Designing an antibody Fv against a DUF3846 domain-containing protein

The binder covers a surface of strands, loops and a stretch of helix on a DUF3846 domain-containing protein from Eubacteriales. All structures and binding outcomes here come from computation, and none has been measured in an experiment.

Target sequence: MKAIRKKPGCEPELIDIDNTLAALQTEVEGYIEVITLPYGAALICNEEGRILGLSDNGRVCGVDVVGTVLIVGTKGEEFCDVSPIDGFVEVLRHG

Starting design: VH: QVQLQHSGGGLEQPGGSLRISCAASGFTVSDYDMSWVRQAPGKGLQWVSTIQSNGGYTHYADSVRGRFTVSRDTSKNMVYLQMNSLRVEDTALYYCVKMSSEDDFWGQGTLVTVSS VL: DIQMTQSPATLSVSPGETVTLSCRASQSIEIFLAWYRHKAGQAPMILVSGASSLQSGAPARFSGSGYGTEFTLTITSLQSEDFAVYYCLQHYSYPSTFGQGTKVEVK

Predicted starting complex, target first:
């Protein structure tokens, strides 16, 4: 599954990640929170990130985020490849 | 092959009701956000309503909120717009739209005329 | 509500010219902007989504750019089918809103 990963203080990067809860939890270093974005995308972040004291990681679609985040696509109730890639890279870069 | 087939348009009186429909083929309506967009005679495009893929949440333009209801029937692969308390300013060509970052698709529209 | 303002309102040009259309948002919409071409008697056709992503059915002479509040659509080498009305749409927050349109007409 193609996703865009943004680590605090780093440039956004396109990655290929398994579409499994375990893979998503590994990337965000904890339990996941899913926030709906435009174009049927989803923002995945650590649901306990503020309690855990994770670093600030900017703002995405009006949401302040901490720790590593992922942007993936959705189709119905499932995650899928992110689209548009360039647009969401810019969203994360500007955040 | 994606297709959107409109039905249910016509003439109504102010205060009346009408249901317009959009039959989809080539995709499942619950997999995508589905929108209604209208164009009044001599005017630009106006977004009317969306039913979201995720959770089926619905959204409305202020001008139609409380009067119009968007819905879908996944078993028939249909999207509906129930229009109540119609006004003359609701006169327009109504488009059903499949929303996607990759293959946004518009039907040909159905005409709704509201006049006394 | 987010207001979308298009300029110019009308553009008179000859076939083969290159033109740039503008769309401004009243607040940041990041990249969540689409461009449509609307010819009389036809359904609107999406050209660009995500500010800059050319749609699969759109001719390569179209390109979009912008971030935040300022967006442009460039049409290189205008063809006869490009004399139409162009709309921008924000899909950043509900209610979604169109610009008022730019009419591109033959000089």
């Amino acid at each position: 599954m193609k996703a865009i990963r943004k680590k605090p203080g780093c440039e956004p990067e396109l990655i290929d990640i398994d579409n499994t809860l375990a893979a998503l939890q590994t990337e965000v270093e904890g339990y996941i929170e899913v926030i709906t974005l435009p174009y049927g995308a989803a923002l995945i972040c650590n649901e306990e990130g503020r309690i855990l004291g994770l670093s600030d990681n900017g703002r995405v679609c009006g949401v302040d985020v901490v720790g590593t985040v992922l942007i993936v696509g959705t189709k119905g109730e499932e995650f899928c490849d992110v689209s548009p890639i360039d647009g969401f890279v810019e969203v994360l870069r500007h955040g | 092959q994606v297709q959107l087939q409109h039905s249910g348009g016509g003439l109504e009186q102010p205060g009346g009701s009408l249901r317009i429909s959009c039959a989809a083929s080539g995709f499942t309506v619950s997999d995508y956000d589905m929108s209604w967009v209208r164009q009044a005679p001599g005017k630009g495009l106006q977004w009317v309503s969306t039913i979201q893929s995720n959770g089926g949440y619905t959204h409305y333009a202020d001008s139609v909120r409380g009067r119009f209801t968007v819905s879908r029937d996944t078993s028939k692969n249909m999207v509906y717009l129930q229009m109540n308390s119609l006004r003359v300013e609701d006169t327009a060509l109504y488009y059903c739209v499949k929303m996607s970052s990759e293959d946004d698709f518009w039907g040909q529209g159905t005409l709704v005329t509201v006049s006394s | 509500d987010i207001q979308m303002t298009q300029s110019p309102a009308t553009l008179s040009v000859s076939p083969g010219e290159t033109v740039t259309l503008s769309c401004r948002a009243s607040q940041s919409i990041e990249i969540f902007l689409a461009w449509y071409r609307h010819k009389a008697g036809q359904a609107p056709m999406i050209l660009v989504s995500g500010a800059s992503s050319l749609q699969s059915g759109a001719p390569a002479r179209f390109s979009g750019s912008g971030y935040g509040t300022e967006f442009t659509l460039t049409i290189t080498s205008l063809q006869s089918e490009d004399f139409a009305v162009y709309y921008c749409l924000q899909h950043y927050s509900y209610p979604s809103t169109f610009g008022q349109g730019t009419k591109v007409e033959v000089k």

Binder residues carry H: (heavy chain) or L: (light chain), while target residues have no prefix. Numbering is sequential along each chain. Each candidate is made from, and compared with, the baseline, meaning the best design so far.

Candidate 1. L:F32 in CDR-L1 rests against P38, Y39, C61, F88 and V91, while the backbone of L:G50 in CDR-L2 hydrogen-bonds to Y39. What follows from L:F32→L with L:G50→Y? Prediction: the modelled interaction gets weaker, and the baseline stays. The tyrosine reaches P38, Y39, P84 and F88, but leucine keeps only P38 and C61. The added ring apparently cannot replace the one removed.

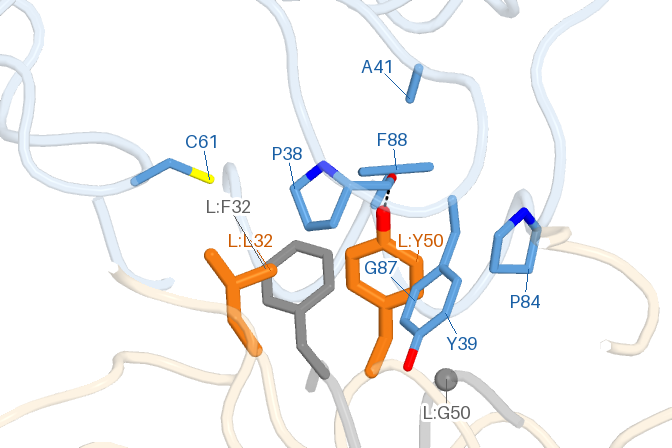
L:F32→L and L:G50→Y, with old side chains gray, new ones orange, and target residues, including P38, Y39 and F88, blue. Each close-up shows one of several predicted models, with close polar atoms joined by dashes; the text goes by what most predictions agree on, which may be fewer bonds.

Candidate 2. H:Q52 in CDR-H2 only grazes the strand residue T36. How does H:Q52→Y fare? Prediction: it is expected to hurt and is dropped. Tyrosine finds no lasting contact, and H:N54 loses its hydrogen bond to T36, perhaps because the bulky ring disturbs the loop.

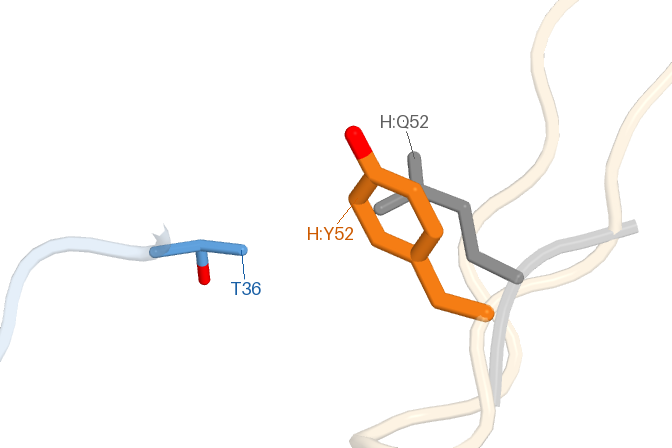
H:Q52→Y beside T36.

Candidate 3. In CDR-H1, H:D31 lies against K75, which H:Y32 just brushes. What do H:D31→E and H:Y32→R do? Prediction: the modelled interface is about as good as before, so the baseline stands. Both new side chains merely skim K75 and its neighbours, suggesting that neither charge finds a firm partner.

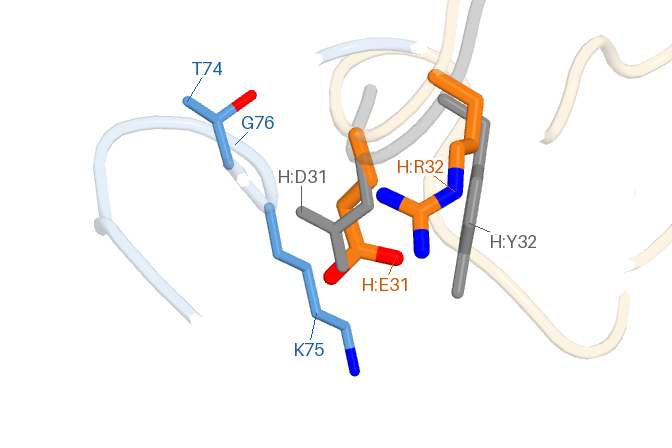
H:D31→E and H:Y32→R near T74, K75 and G76.

Candidate 4. H:D31 still touches K75, whereas H:G55 in CDR-H2 has no stable contact. What about H:D31→W with H:G55→D? Prediction: the pair is expected to be harmless but no help, and is not kept. Tryptophan covers K75 and G76, the aspartate stays unengaged, and H:N54 moves its hydrogen bond from T36 to the G76 backbone. Gains and losses may cancel.

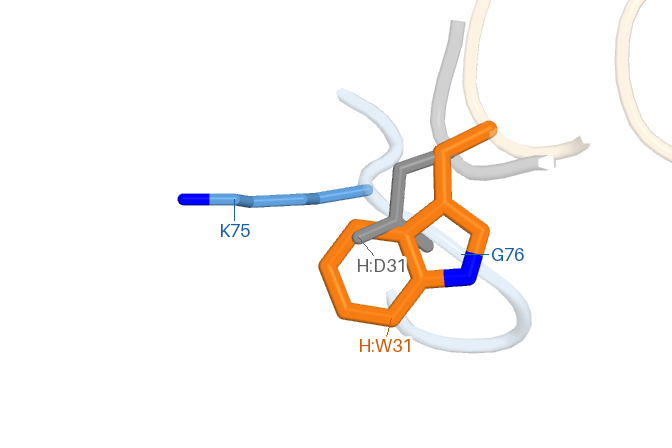
H:D31→W near K75 and G76.

Candidate 5. H:S53 in CDR-H2 lightly touches G76, and L:F32 sits among P38, Y39, C61, F88 and V91. Where do H:S53→Y and L:F32→V lead? Prediction: the modelled interface deteriorates sharply, and both are discarded. The binder cannot be placed reliably, so there are no contacts to read. Shrinking L:F32 is a plausible cause, as in candidate 1, though neither candidate isolates it.

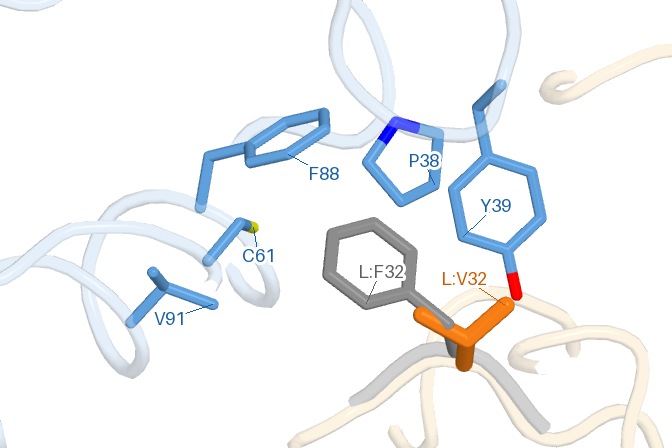
L:F32→V with P38, Y39, C61, F88 and V91.

Candidate 6. H:N54 in CDR-H2 hydrogen-bonds to T36. What happens when H:N54→F exchanges that amide for a ring? Prediction: the modelled interaction gets stronger, giving a new baseline. Phenylalanine lies across V34, T36, T74, E77 and F79, while H:S53 and L:Y92 gain hydrogen bonds to the backbones of G76 and G62, respectively. Burying the nonpolar parts of this patch probably repays the lost polar contact.

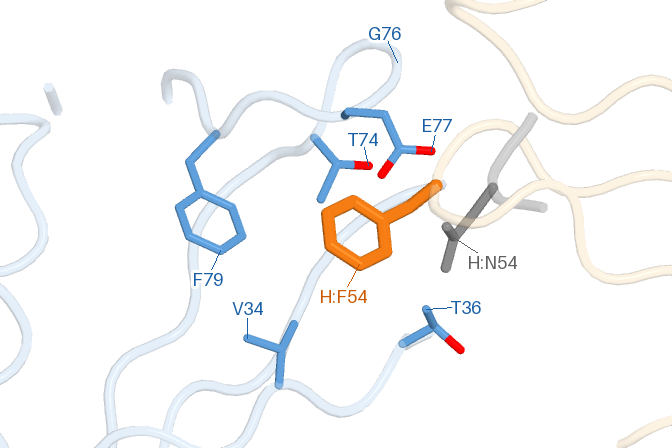
H:N54→F with V34, T36, T74, E77 and F79.

Candidate 7. H:Y57, further along CDR-H2, makes marginal contact with T36. Does H:Y57→P matter? Prediction: it is predicted to be harmful, so tyrosine stays. Proline makes no lasting contact, H:F54 slips off T36 and T74, and H:S53 loses its bond to G76. Proline's constrained backbone may reshape the loop.

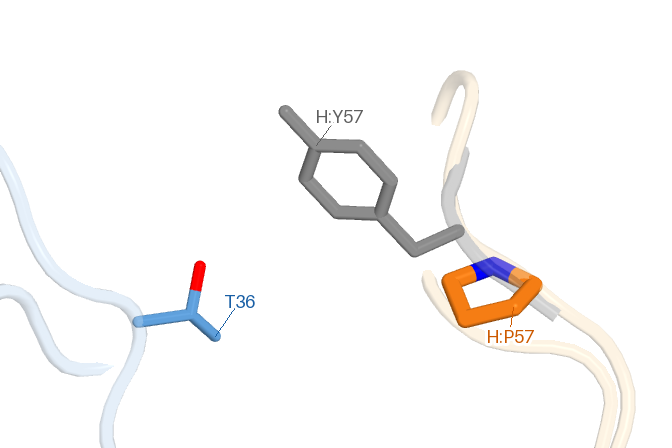
H:Y57→P near T36.

Candidate 8. H:F54 covers the V34 and F79 patch. In CDR-L1, L:E30 bonds to the C61 backbone and touches V91, and L:I31 meets G87 and V91; L:H91 in CDR-L3 grazes P38 and Y39. What comes of combining H:F54→N, L:E30→V, L:I31→Y and L:H91→Q? Prediction: the modelled interaction gets much weaker, and the baseline holds. No dependable binding arrangement emerges. Losing the H:F54 ring likely contributes, but the four substitutions cannot be separated.

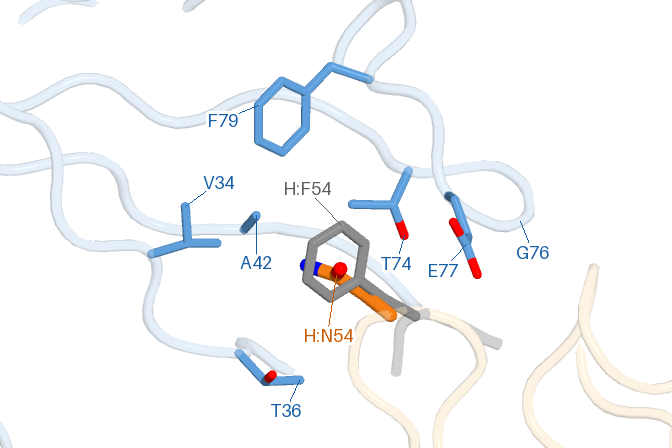
H:F54→N with V34, T36, T74 and F79.

Candidate 9. H:S101 in CDR-H3 touches Y39 and P84 and hydrogen-bonds to S83, while L:E30 spans C61 and V91. How do H:S101→N and L:E30→F perform? Prediction: they are expected to hurt badly, and neither is kept. Asparagine retains Y39 and S83, but phenylalanine contacts only V91. L:I31 loses V91, and H:E102 loses its bond to S83. The ring may crowd CDR-L1, though the contacts hardly explain so large a decline.

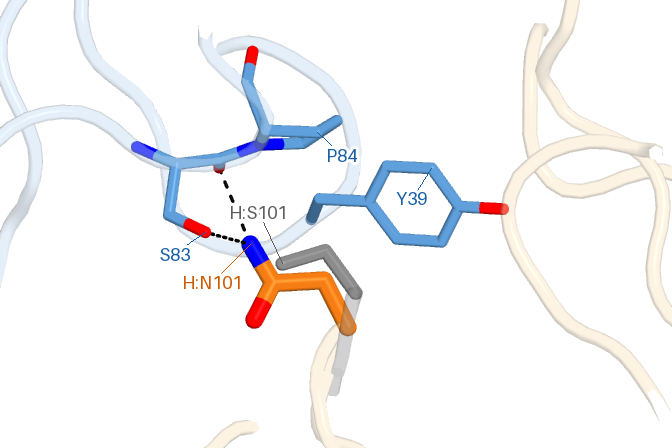
H:S101→N beside Y39, S83 and P84.

Candidate 10. In CDR-L3, L:H91 skims P38 and Y39, while L:Y92 leans on C61 and bonds to the G62 backbone. What is the effect of L:H91→Q with L:Y92→L? Prediction: the modelled interface improves, and both join the baseline. Glutamine remains at the edge of contact, and leucine keeps C61 without the G62 bond. These contacts do not account for the gain.

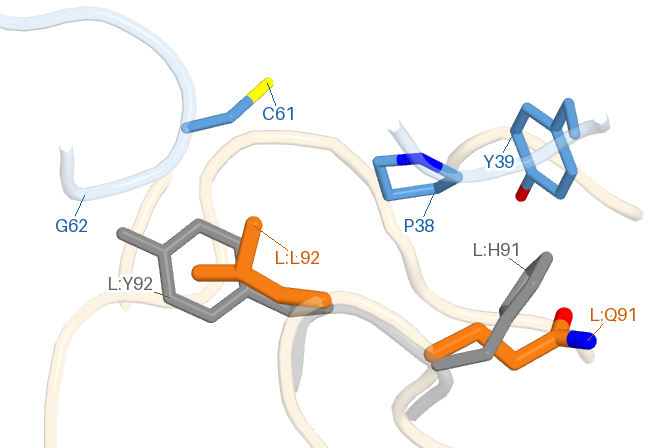
L:H91→Q and L:Y92→L with P38, Y39, C61 and G62.

Candidate 11. L:L92 now rests on C61. What does a ring do here, through L:L92→F? Prediction: modelled binding is essentially unchanged, and leucine stays. Phenylalanine touches the same residue, so either nonpolar side chain seems sufficient.

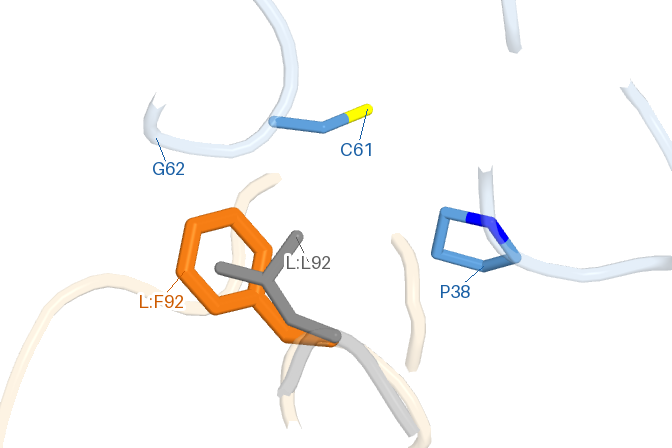
L:L92→F near P38, C61 and G62.

Candidate 12. H:S101 touches Y39 and bonds to S83; L:E30 touches V91 and bonds to the C61 backbone. What if both turn nonpolar, with H:S101→P and L:E30→I? Prediction: the pair is predicted to be helpful and is carried forward. Proline sits against Y39 and S83, and isoleucine against E90 and V91 on the helix. H:D31 and H:F54 gain backbone bonds to G76, and H:Q52 bonds to the L37 backbone. A stiffer CDR-H3, or removal of a negative charge near E90, could be responsible.

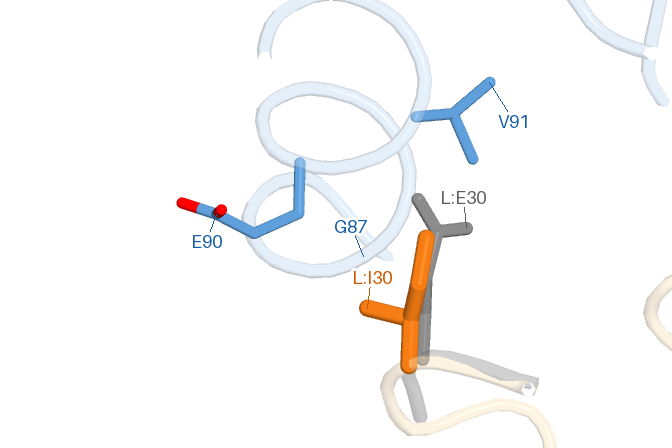
L:E30→I near G87, E90 and V91, with the old binder overlaid on the new pose.

Candidate 13. H:D33 in CDR-H1 brushes Y39 and G40, and L:I30 lies on E90 and V91. What results from H:D33→K with L:I30→L? Prediction: the modelled interface deteriorates greatly, leaving the baseline in place. Lysine finds no stable partner, leucine trades E90 for C61, and the hydrogen bonds from H:D31 and H:Q52 vanish. The charge reversal may unsettle the heavy-chain loops, although leucine's different shape could also matter.

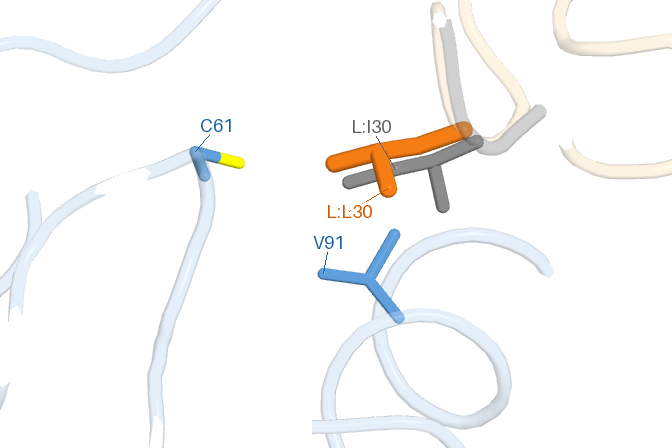
L:I30→L near C61 and V91, with the old binder overlaid on the new pose.

Candidate 14. H:F54 covers its patch and shares a backbone bond with G76, while L:Y94 in CDR-L3 contacts P38. How does the design respond to H:F54→N and L:Y94→P? Prediction: the modelled interaction becomes far weaker, and both are rejected. Neither new residue holds a contact, and the binder shifts on the target. One or both rings probably act as anchors.

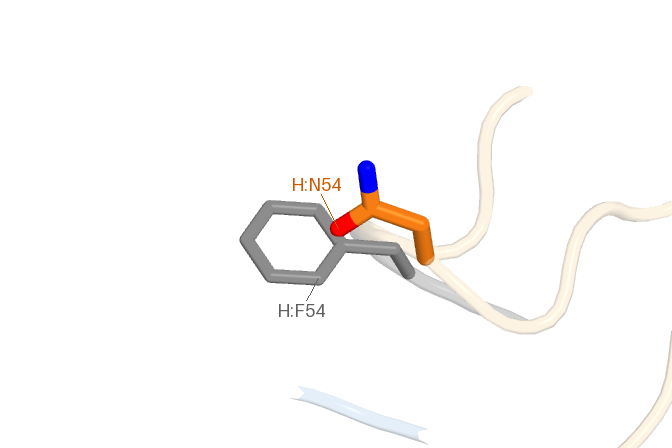
H:F54→N, with the old binder overlaid on the new pose and no target residue drawn.

Candidate 15. With H:F54 on the same patch and L:I30 on E90 and V91, what about H:F54→N alongside L:I30→V? Prediction: this is expected to hurt severely, so the baseline remains. The binder shifts again, asparagine is disengaged, and valine scarcely reaches V91. Together with candidate 6, this points to the missing ring, though the shorter valine may add to the cost.

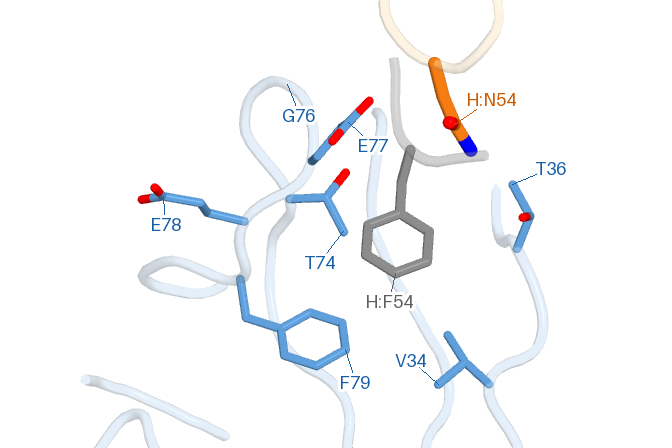
H:F54→N with V34, T36, T74, G76 and F79.

Candidate 16. H:Q52 hydrogen-bonds to T36 and the L37 backbone, and H:S100 in CDR-H3 has no stable contact. In CDR-L3, L:S93 grazes P38 and L:S96 is unengaged. What do H:Q52→N, H:S100→D, L:S93→E and L:S96→L do together? Prediction: the set is expected to help and is adopted. Asparagine bonds to and rests on T36, while aspartate stays unengaged. Glutamate meets C61 and bonds to the G62 backbone, leucine reaches P38, and H:H59 gains a bond to T36. Fuller coverage of these sites may explain the gain, but no single substitution can claim it.

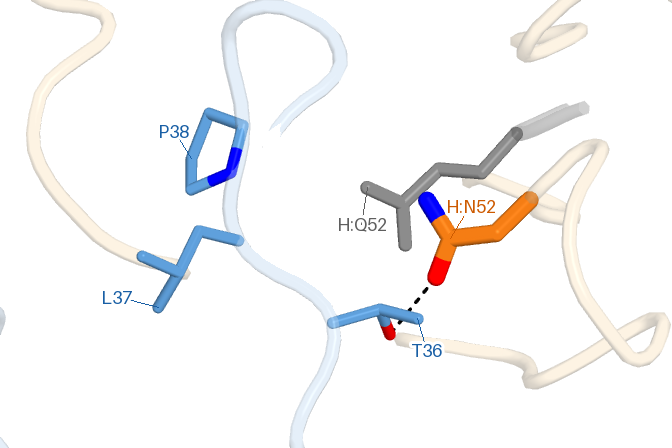
H:Q52→N beside T36, L37 and P38.

Candidate 16 is the best design overall, with a modelled interaction far stronger than the starting design's. It carries H:Q52→N, H:N54→F, H:S100→D, H:S101→P, L:E30→I, L:H91→Q, L:Y92→L, L:S93→E and L:S96→L.

Final design: VH: QVQLQHSGGGLEQPGGSLRISCAASGFTVSDYDMSWVRQAPGKGLQWVSTINSFGGYTHYADSVRGRFTVSRDTSKNMVYLQMNSLRVEDTALYYCVKMDPEDDFWGQGTLVTVSS VL: DIQMTQSPATLSVSPGETVTLSCRASQSIIIFLAWYRHKAGQAPMILVSGASSLQSGAPARFSGSGYGTEFTLTITSLQSEDFAVYYCLQQLEYPLTFGQGTKVEVK

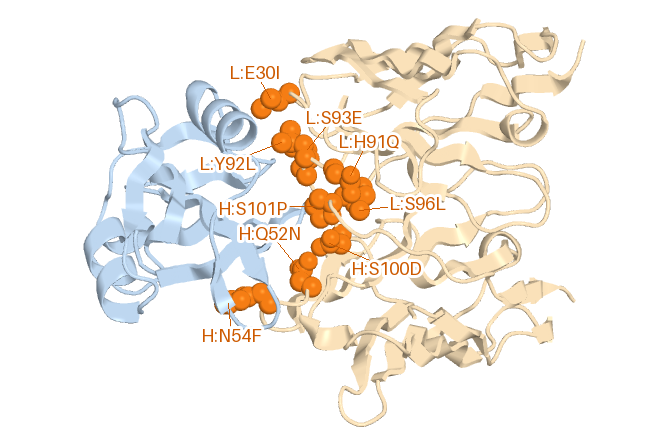
The whole final complex, with the target pale blue, the binder pale orange, and side chains that differ from the start as orange spheres.

What, then, does this target want? The predictions most clearly favor phenylalanine at H:54, spread over V34, T36, T74 and F79; this is the only gain traced to a single substitution. Polar contacts surround it: H:N52 and H:H59 bond to T36, H:D31 and H:S53 bond to the G76 backbone, and framework H:R72 forms a salt bridge with E77.

Around P38, Y39 and the helix, the predictions favor mostly nonpolar cover, although the evidence comes from combined substitutions. That means rings at L:32 and L:94, isoleucine at L:30, leucine at L:96 and proline at H:101, with either leucine or phenylalanine at L:92 against C61. H:31 appears tolerant of change.

The predictions disfavor asparagine at H:54, tyrosine at H:52 and proline at H:57. With less certainty about the cause, they also argue against shrinking L:F32, reversing the charge at H:33, or placing phenylalanine, leucine or valine at L:30.